The starting design was a nanobody set against the β-strands of a THUMP domain-containing protein from Nitrososphaerota.

Target: MTGSGQQGSAISVKARAICGPTESEEKIRQAIVRALGLTREPSFTAHKLTGVFGEPITVLETELAGMDAEAALRRLEESLPSGYLEAGTESAGRVKTIHVRLNKQFALLGVIQPVSEDAIKIEIRIRKEY

Starting nanobody: QVQLQESGGGLVQAGGSLRLSCAASGTTTSDDYYGWYRQAPGKEREFVATILSDGRMYYADSVKGRFTISRDNAKNTVYLQMNSLKPEDTAVYYCAVNHNDILISPSDADYWGQGTQVTVSS

Predicted starting complex, target first:
Amino acid sequence: MTGSGQQGSAISVKARAICGPTESEEKIRQAIVRALGLTREPSFTAHKLTGVFGEPITVLETELAGMDAEAALRRLEESLPSGYLEAGTESAGRVKTIHVRLNKQFALLGVIQPVSEDAIKIEIRIRKEY
Amino acid sequence: QVQLQESGGGLVQAGGSLRLSCAASGTTTSDDYYGWYRQAPGKEREFVATILSDGRMYYADSVKGRFTISRDNAKNTVYLQMNSLKPEDTAVYYCAVNHNDILISPSDADYWGQGTQVTVSS
Repeated sequence: MTGSGQQGSAISVKARAICGPTESEEKIRQAIVRALGLTREPSFTAHKLTGVFGEPITVLETELAGMDAEAALRRLEESLPSGYLEAGTESAGRVKTIHVRLNKQFALLGVIQPVSEDAIKIEIRIRKEY
Repeated sequence: QVQLQESGGGLVQAGGSLRLSCAASGTTTSDDYYGWYRQAPGKEREFVATILSDGRMYYADSVKGRFTISRDNAKNTVYLQMNSLKPEDTAVYYCAVNHNDILISPSDADYWGQGTQVTVSS
């Protein structure tokens, strides 16, 4: 841990999860809320999509800005290994983007656990400052 | 850095078919997510179809059963087969890619193609 040069302000934190036809939207929303460390439920958008066989799915999405985005970023940085975060990071100009994928079921229990599939997908956008 | 180039647009009579292609180049992987959007004059760009990195495919209700998205990883190309075309399908069609997640809204796109015009005459 160093105190030098690691500054930036979060522009946004966007979180999404796919809610399959047999999954509870309420539980998936709560999983996202707990993954982001929120004290109250944010506004969610529900995107309704139709699969090849007509099956419905819902993609639940929320986007945080301001102090909420900063708090979520700090929580994730404290909960996840730096190597994981570095591997999920890309930069374009003065914007750094961190990609995080968390287990939906563990998140519902308040546990931050990386997973590769069927994840809560979190995109953290950071404006780099000097 | 990704470049997307759509092709296959044109003029077709109602009830006809077209196949659009989107050739991707640059820093792409088999884990990328692709989608098709369209924009009619005076309207906002709207979602048409999406294909996830694992091959699952989803569609807007207006095109379900008529349009099919597909992907050929060996050719790094995504397709949109459009059957039973209607005049209301007339639009510029855009391919998009996101490196990390499903494409739904236009703001999800990391990169856009230049678009290809599809015109369906009545």

Residues are numbered sequentially along each chain, without an antibody scheme. All structures and binding outcomes here were predicted by computer, and none was measured.

The binder's CDR2 and nearby framework lay along the target's Leu49 to Val52, where binder Tyr58 packed and binder Tyr59 paired backbones with target Thr50. CDR3 faced a basic patch, with Asp101 forming a salt bridge to target Lys121, and Asp108 to target Lys14 and Arg16. From CDR1, Tyr33 hydrogen-bonded to the same Lys121.

The first design carried p.Tyr58Asn in CDR2, and predicted binding was sharply reduced. The tyrosine had rested against the target's Leu49, Thr50, Gly51 and Ile57, whereas the variant could not be placed reliably. A small polar amide is probably a poor substitute for a broad ring on this largely nonpolar surface.

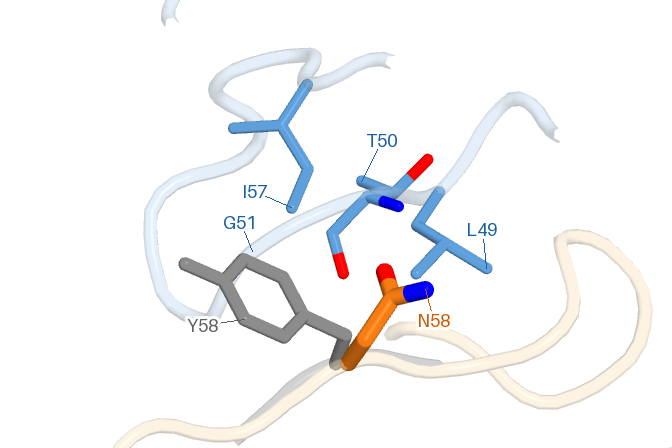
Binder p.Tyr58Asn is overlaid on the earlier pose near target Leu49, Thr50, Gly51 and Ile57, with the old side chain gray, the new one orange and target residues blue. In every panel, a dashed line is a polar contact in that particular model; the text counts only contacts that most of the models share.

Combining p.Thr28Ile in CDR1 with p.Ser53Pro and p.Met57Thr in CDR2 improved predicted binding, and this design became the current lead. Binder positions 28 and 53 had no lasting target contact before or after. Met57 had packed against target Val52, while the shorter threonine only grazed Thr50 to Val52. These contacts did not explain the gain, and no single replacement could be credited.

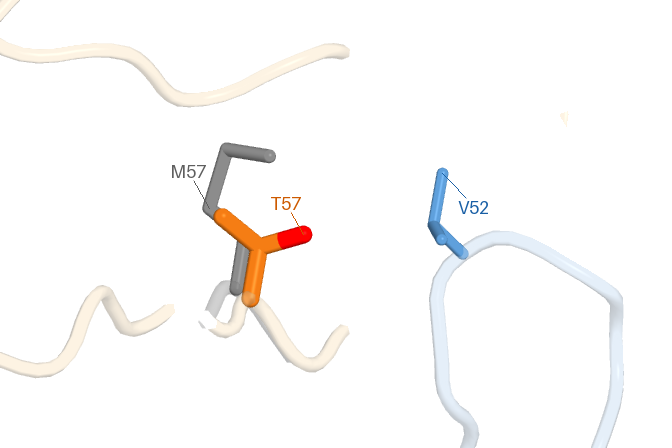
Binder p.Met57Thr is shown beside target Val52.

With p.Thr57Arg in CDR2 and p.Asp101Gly and p.Ser105Arg in CDR3, the modelled interaction became much weaker. In the current lead, binder Asp101 bridged target Arg16 as well as Lys121, Thr57 made light contact, and Ser105 made no consistent contact. The variant had no dependable docking. Removing an acid and adding two arginines plausibly suited the basic target surface poorly.

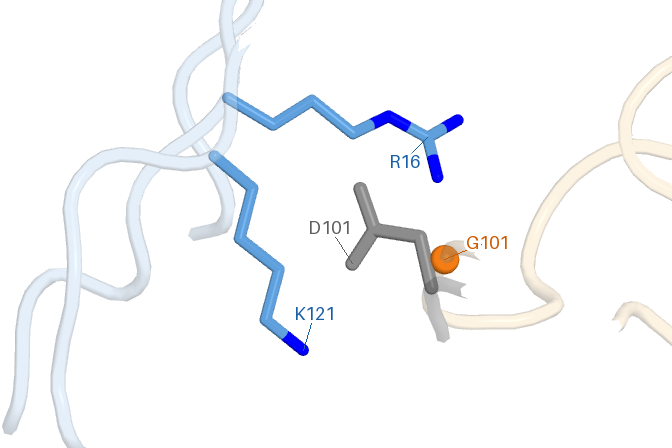
Binder p.Asp101Gly is overlaid on the earlier pose with target Arg16 and Lys121.

The next design joined p.Thr57Arg to the CDR3 replacements p.Asn100Thr and p.Asp108Glu, and scored far below the current lead. Its binding mode was uncertain. Binder Asn100 had packed and hydrogen-bonded with target His99, and its backbone had bonded to target Arg101. Threonine has a shorter reach, while glutamate at 108 would extend the charge that had met Lys14 and Arg16. Either could have mattered, as could the arginine.

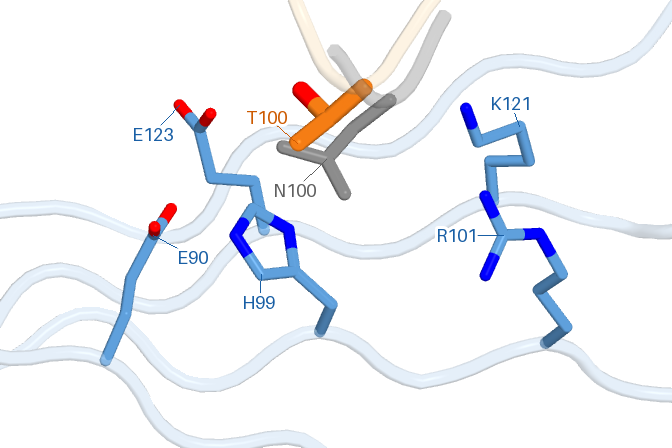
Binder p.Asn100Thr is shown among target Glu90, His99, Arg101, Lys121 and Glu123.

On its own, p.Tyr33Phe in CDR1 was computed to be unfavorable. The tyrosine had hydrogen-bonded to target Lys121, which phenylalanine merely brushed. Because the two residues differ only by a hydroxyl, that polar bond was the likely source of tyrosine's advantage.

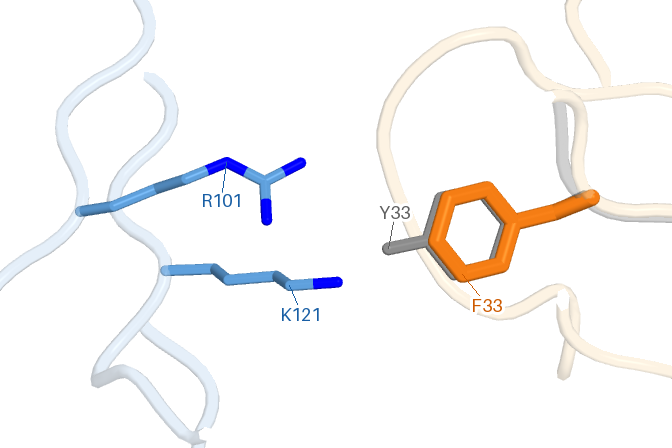
Binder p.Tyr33Phe is shown with target Arg101 and Lys121.

The CDR2 pair p.Leu52Glu and p.Tyr59Glu strengthened the modelled interaction and was carried forward. Binder position 52 only skimmed target Ile18 with either side chain. Glu59 kept the backbone bond to target Thr50 but gave up tyrosine's packing on Val52. Elsewhere, binder Tyr33 gained a hydrogen bond to target Arg101, binder Lys64 met target Gly54, and binder Tyr58 drew away from Thr50 and Gly51. Added negative charge may have complemented the target, although neither glutamate formed a salt bridge with it.

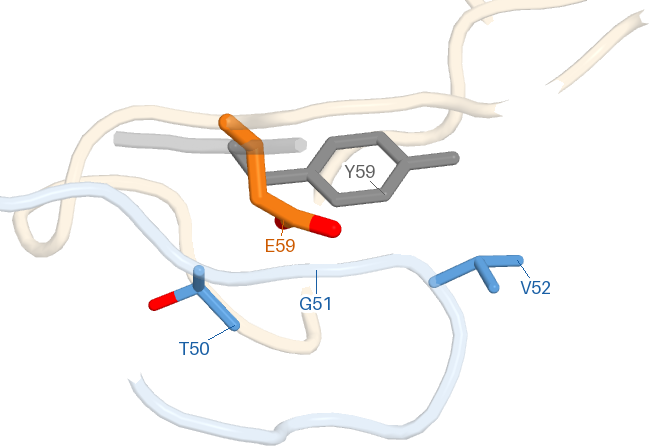
Binder p.Tyr59Glu is shown alongside target Thr50, Gly51 and Val52.

A design with p.Thr57Ile and p.Glu59Gln in CDR2 and p.Ile104Ser in CDR3 had greatly reduced predicted binding. Binder Thr57 had by now acquired a backbone bond to target Val52, which isoleucine lost, while Gln59 retained the one to Thr50. Binder Ile104 had packed against target His47, Leu49 and Val59; serine lost Val59 but hydrogen-bonded to Arg16. Among other shifts, the bonds from binder Asp108 to Lys14 and from Tyr33 to target Arg101 disappeared. Thinner nonpolar packing may have contributed, but its share could not be separated.

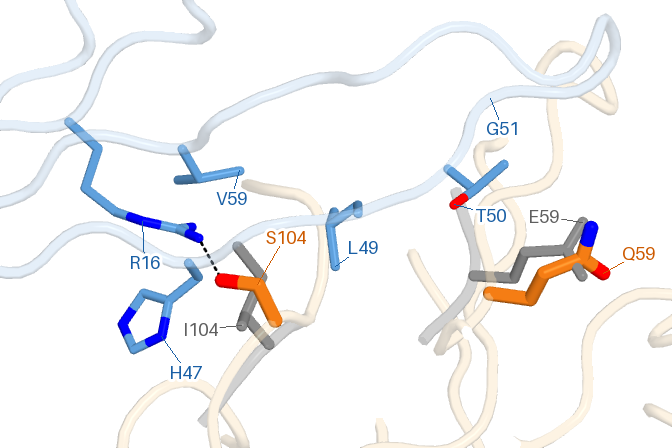
Binder p.Ile104Ser and p.Glu59Gln are shown with target Arg16, His47, Leu49, Thr50, Gly51 and Val59.

Together, p.Thr57His and p.Tyr58Val were predicted to be very harmful. These CDR2 positions had supplied the backbone bond to target Val52 and the packing against target Leu49 and Ile57, and the variant found no convincing placement. Valine is nonpolar but probably too short to cover what the ring had covered, though histidine may also have interfered.

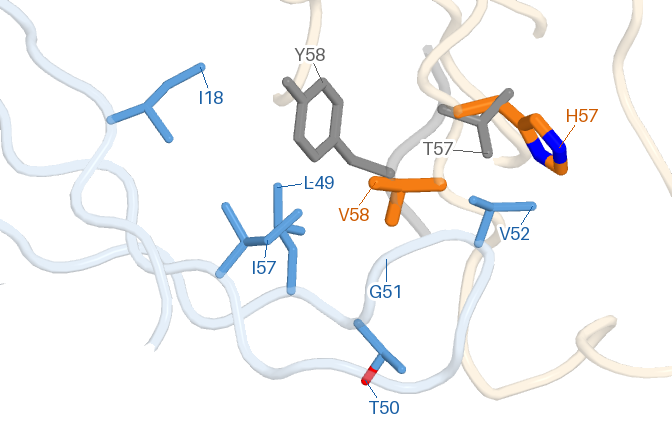
Binder p.Tyr58Val and p.Thr57His are shown near target Ile18, Leu49, Thr50, Gly51, Val52 and Ile57.

The single CDR3 replacement p.Asp101Pro scored far below the current lead. Aspartate had paired with target Arg16 and Lys121, whereas the proline variant's position was unresolved. Proline both removes the charge and restricts the backbone, so either effect could have been responsible.

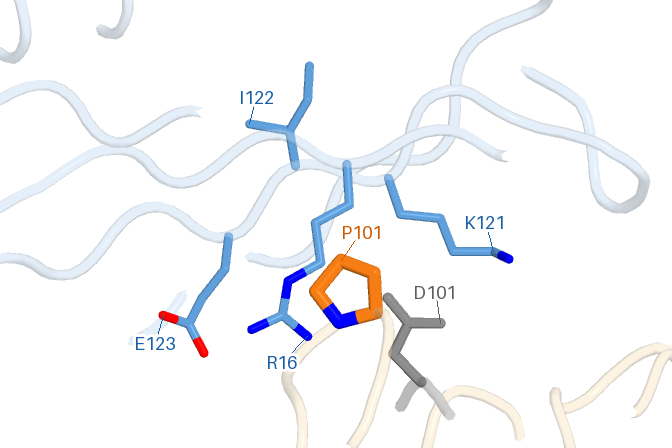
Binder p.Asp101Pro is shown with target Arg16, Lys121, Ile122 and Glu123.

Introducing p.Tyr33Trp, p.Tyr58Phe and p.Asp101Phe across the three CDRs weakened the modelled interaction greatly, leaving no trustworthy arrangement. Tyr33 had bonded to target Arg101 and Lys121, Tyr58 had covered Leu49 and Ile57, and Asp101 had supplied salt bridges. Aromatic bulk apparently could not stand in for the polar groups, although the conservative change at 58 could not be judged separately.

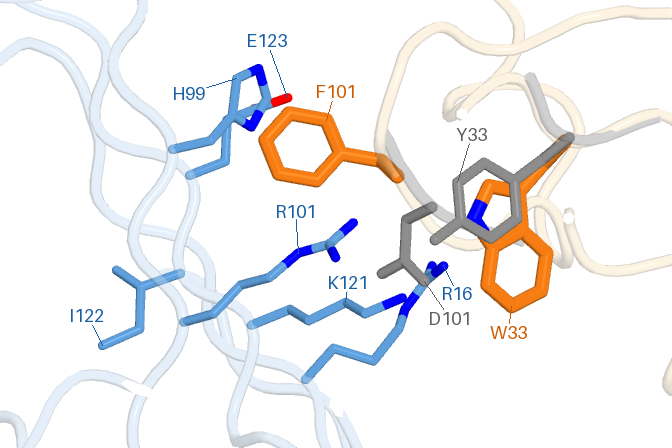
Binder p.Asp101Phe and p.Tyr33Trp are overlaid on the earlier pose near target Arg16, His99, Arg101 and Lys121.

For p.Asp101Ser alone, predicted binding was again much reduced, and the docking was uncertain. Serine is small and polar and lacks proline's backbone constraint, but it cannot form salt bridges with target Arg16 and Lys121. This pointed to the lost carboxylate as the common problem.

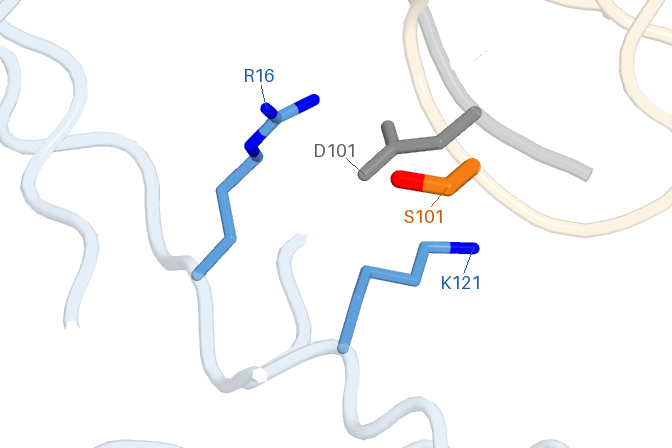
Binder p.Asp101Ser is shown with target Arg16 and Lys121.

Pairing p.Thr57Val with p.Asp108Gln was computed to be highly unfavorable. No reliable complex emerged to show whether the binder kept its backbone bond to target Val52. Valine preserves threonine's shape without the hydroxyl, while glutamine removes the charge that had engaged target Lys14 and Arg16. The lost charge was a plausible cause, though it was not isolated.

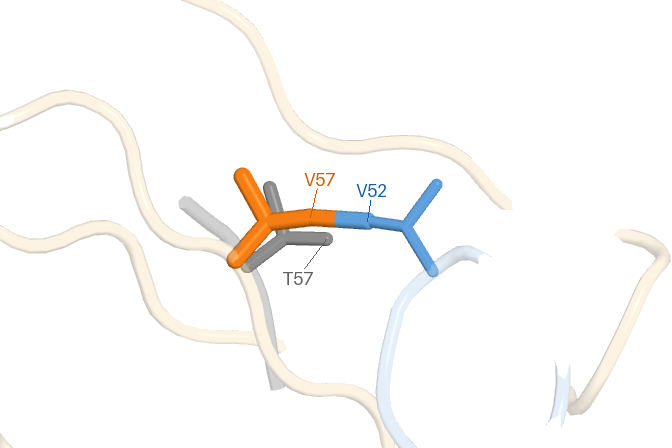
Binder p.Thr57Val is shown beside target Val52.

The reversion p.Glu59Tyr in CDR2 improved predicted binding and gave a new current lead. Both residues made the backbone bond to target Thr50, while binder Asp61 lost its hydrogen bond to Thr50 and binder Lys64 left Gly54. The contacts therefore offered no explanation, though tyrosine generally favors strand conformations. The result implied that the earlier paired gain had come from p.Leu52Glu.

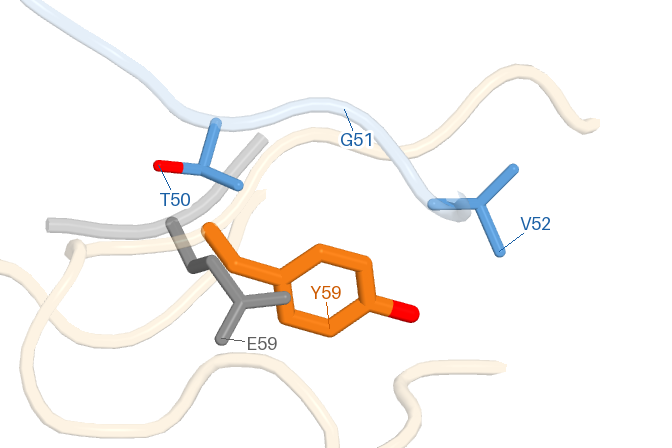
Binder p.Glu59Tyr is shown alongside target Thr50, Gly51 and Val52.

With p.Asp101Glu and p.Asp108Ser, the design scored far below the current lead and could not be docked with confidence. These CDR3 aspartates had between them engaged target Lys14, Arg16 and Lys121. Retaining a longer acid at 101 was evidently insufficient with 108 neutral, but whether glutamate alone would be tolerated remained unknown.

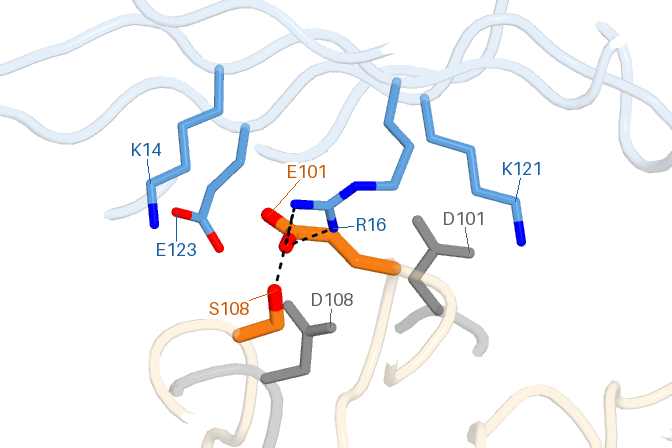
Binder p.Asp101Glu and p.Asp108Ser are shown with target Lys14, Arg16, Lys121 and Glu123.

After p.Ile102Leu in CDR3, predicted binding was essentially unchanged, and isoleucine was kept. Leucine preserved the backbone hydrogen bond to target Arg16 and added packing against Ile18. A main-chain contact can plausibly tolerate such an exchange, and the extra packing brought no evident benefit.

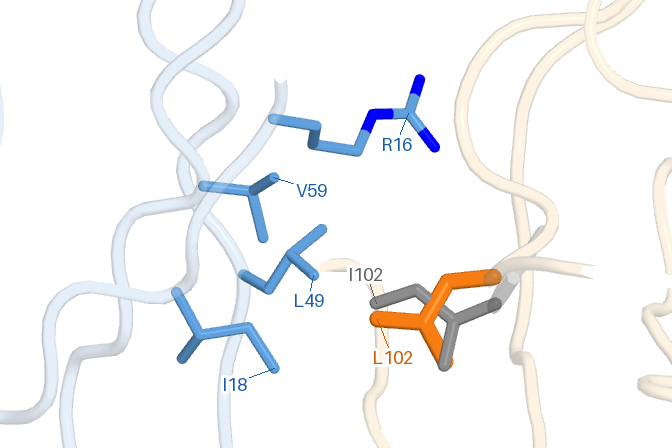
Binder p.Ile102Leu is shown with target Arg16, Ile18, Leu49 and Val59.

The best design overall carried p.Thr28Ile, p.Leu52Glu, p.Ser53Pro and p.Met57Thr, with the original Tyr59 restored. Its predicted binding was far above that of the start, and its interface was modelled with confidence.

Final nanobody: QVQLQESGGGLVQAGGSLRLSCAASGTITSDDYYGWYRQAPGKEREFVATIEPDGRTYYADSVKGRFTISRDNAKNTVYLQMNSLKPEDTAVYYCAVNHNDILISPSDADYWGQGTQVTVSS

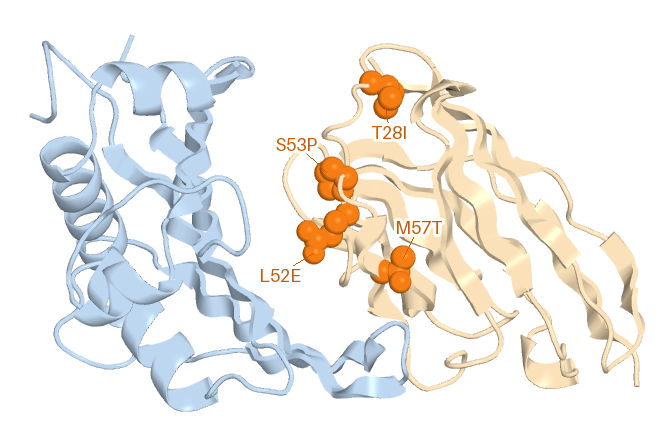
The final complex is shown with the target pale blue, the binder pale orange and the side chains that differ from the start as orange spheres.

Against this target, the predictions favored a binder serving two surfaces. The basic patch of Lys14, Arg16, Arg101 and Lys121 was best met by the binder's Tyr33 hydroxyl and Asp101, supported by Asp108 and by Asn100 at target His99. The surface around target Leu49, Ile57 and Val59 suited large or nonpolar side chains, namely binder Tyr58, Phe47 and Ile104, with Tyr59 pairing backbones with target Thr50. Glutamate was preferred to leucine at binder position 52, and either isoleucine or leucine served at 102. The clearest changes to avoid were neutralizing Asp101, putting a small polar residue at 58 and removing the Tyr33 hydroxyl. The predictions also favored keeping binder Thr57, Asn100, Ile104 and Asp108, although these were altered only in combination.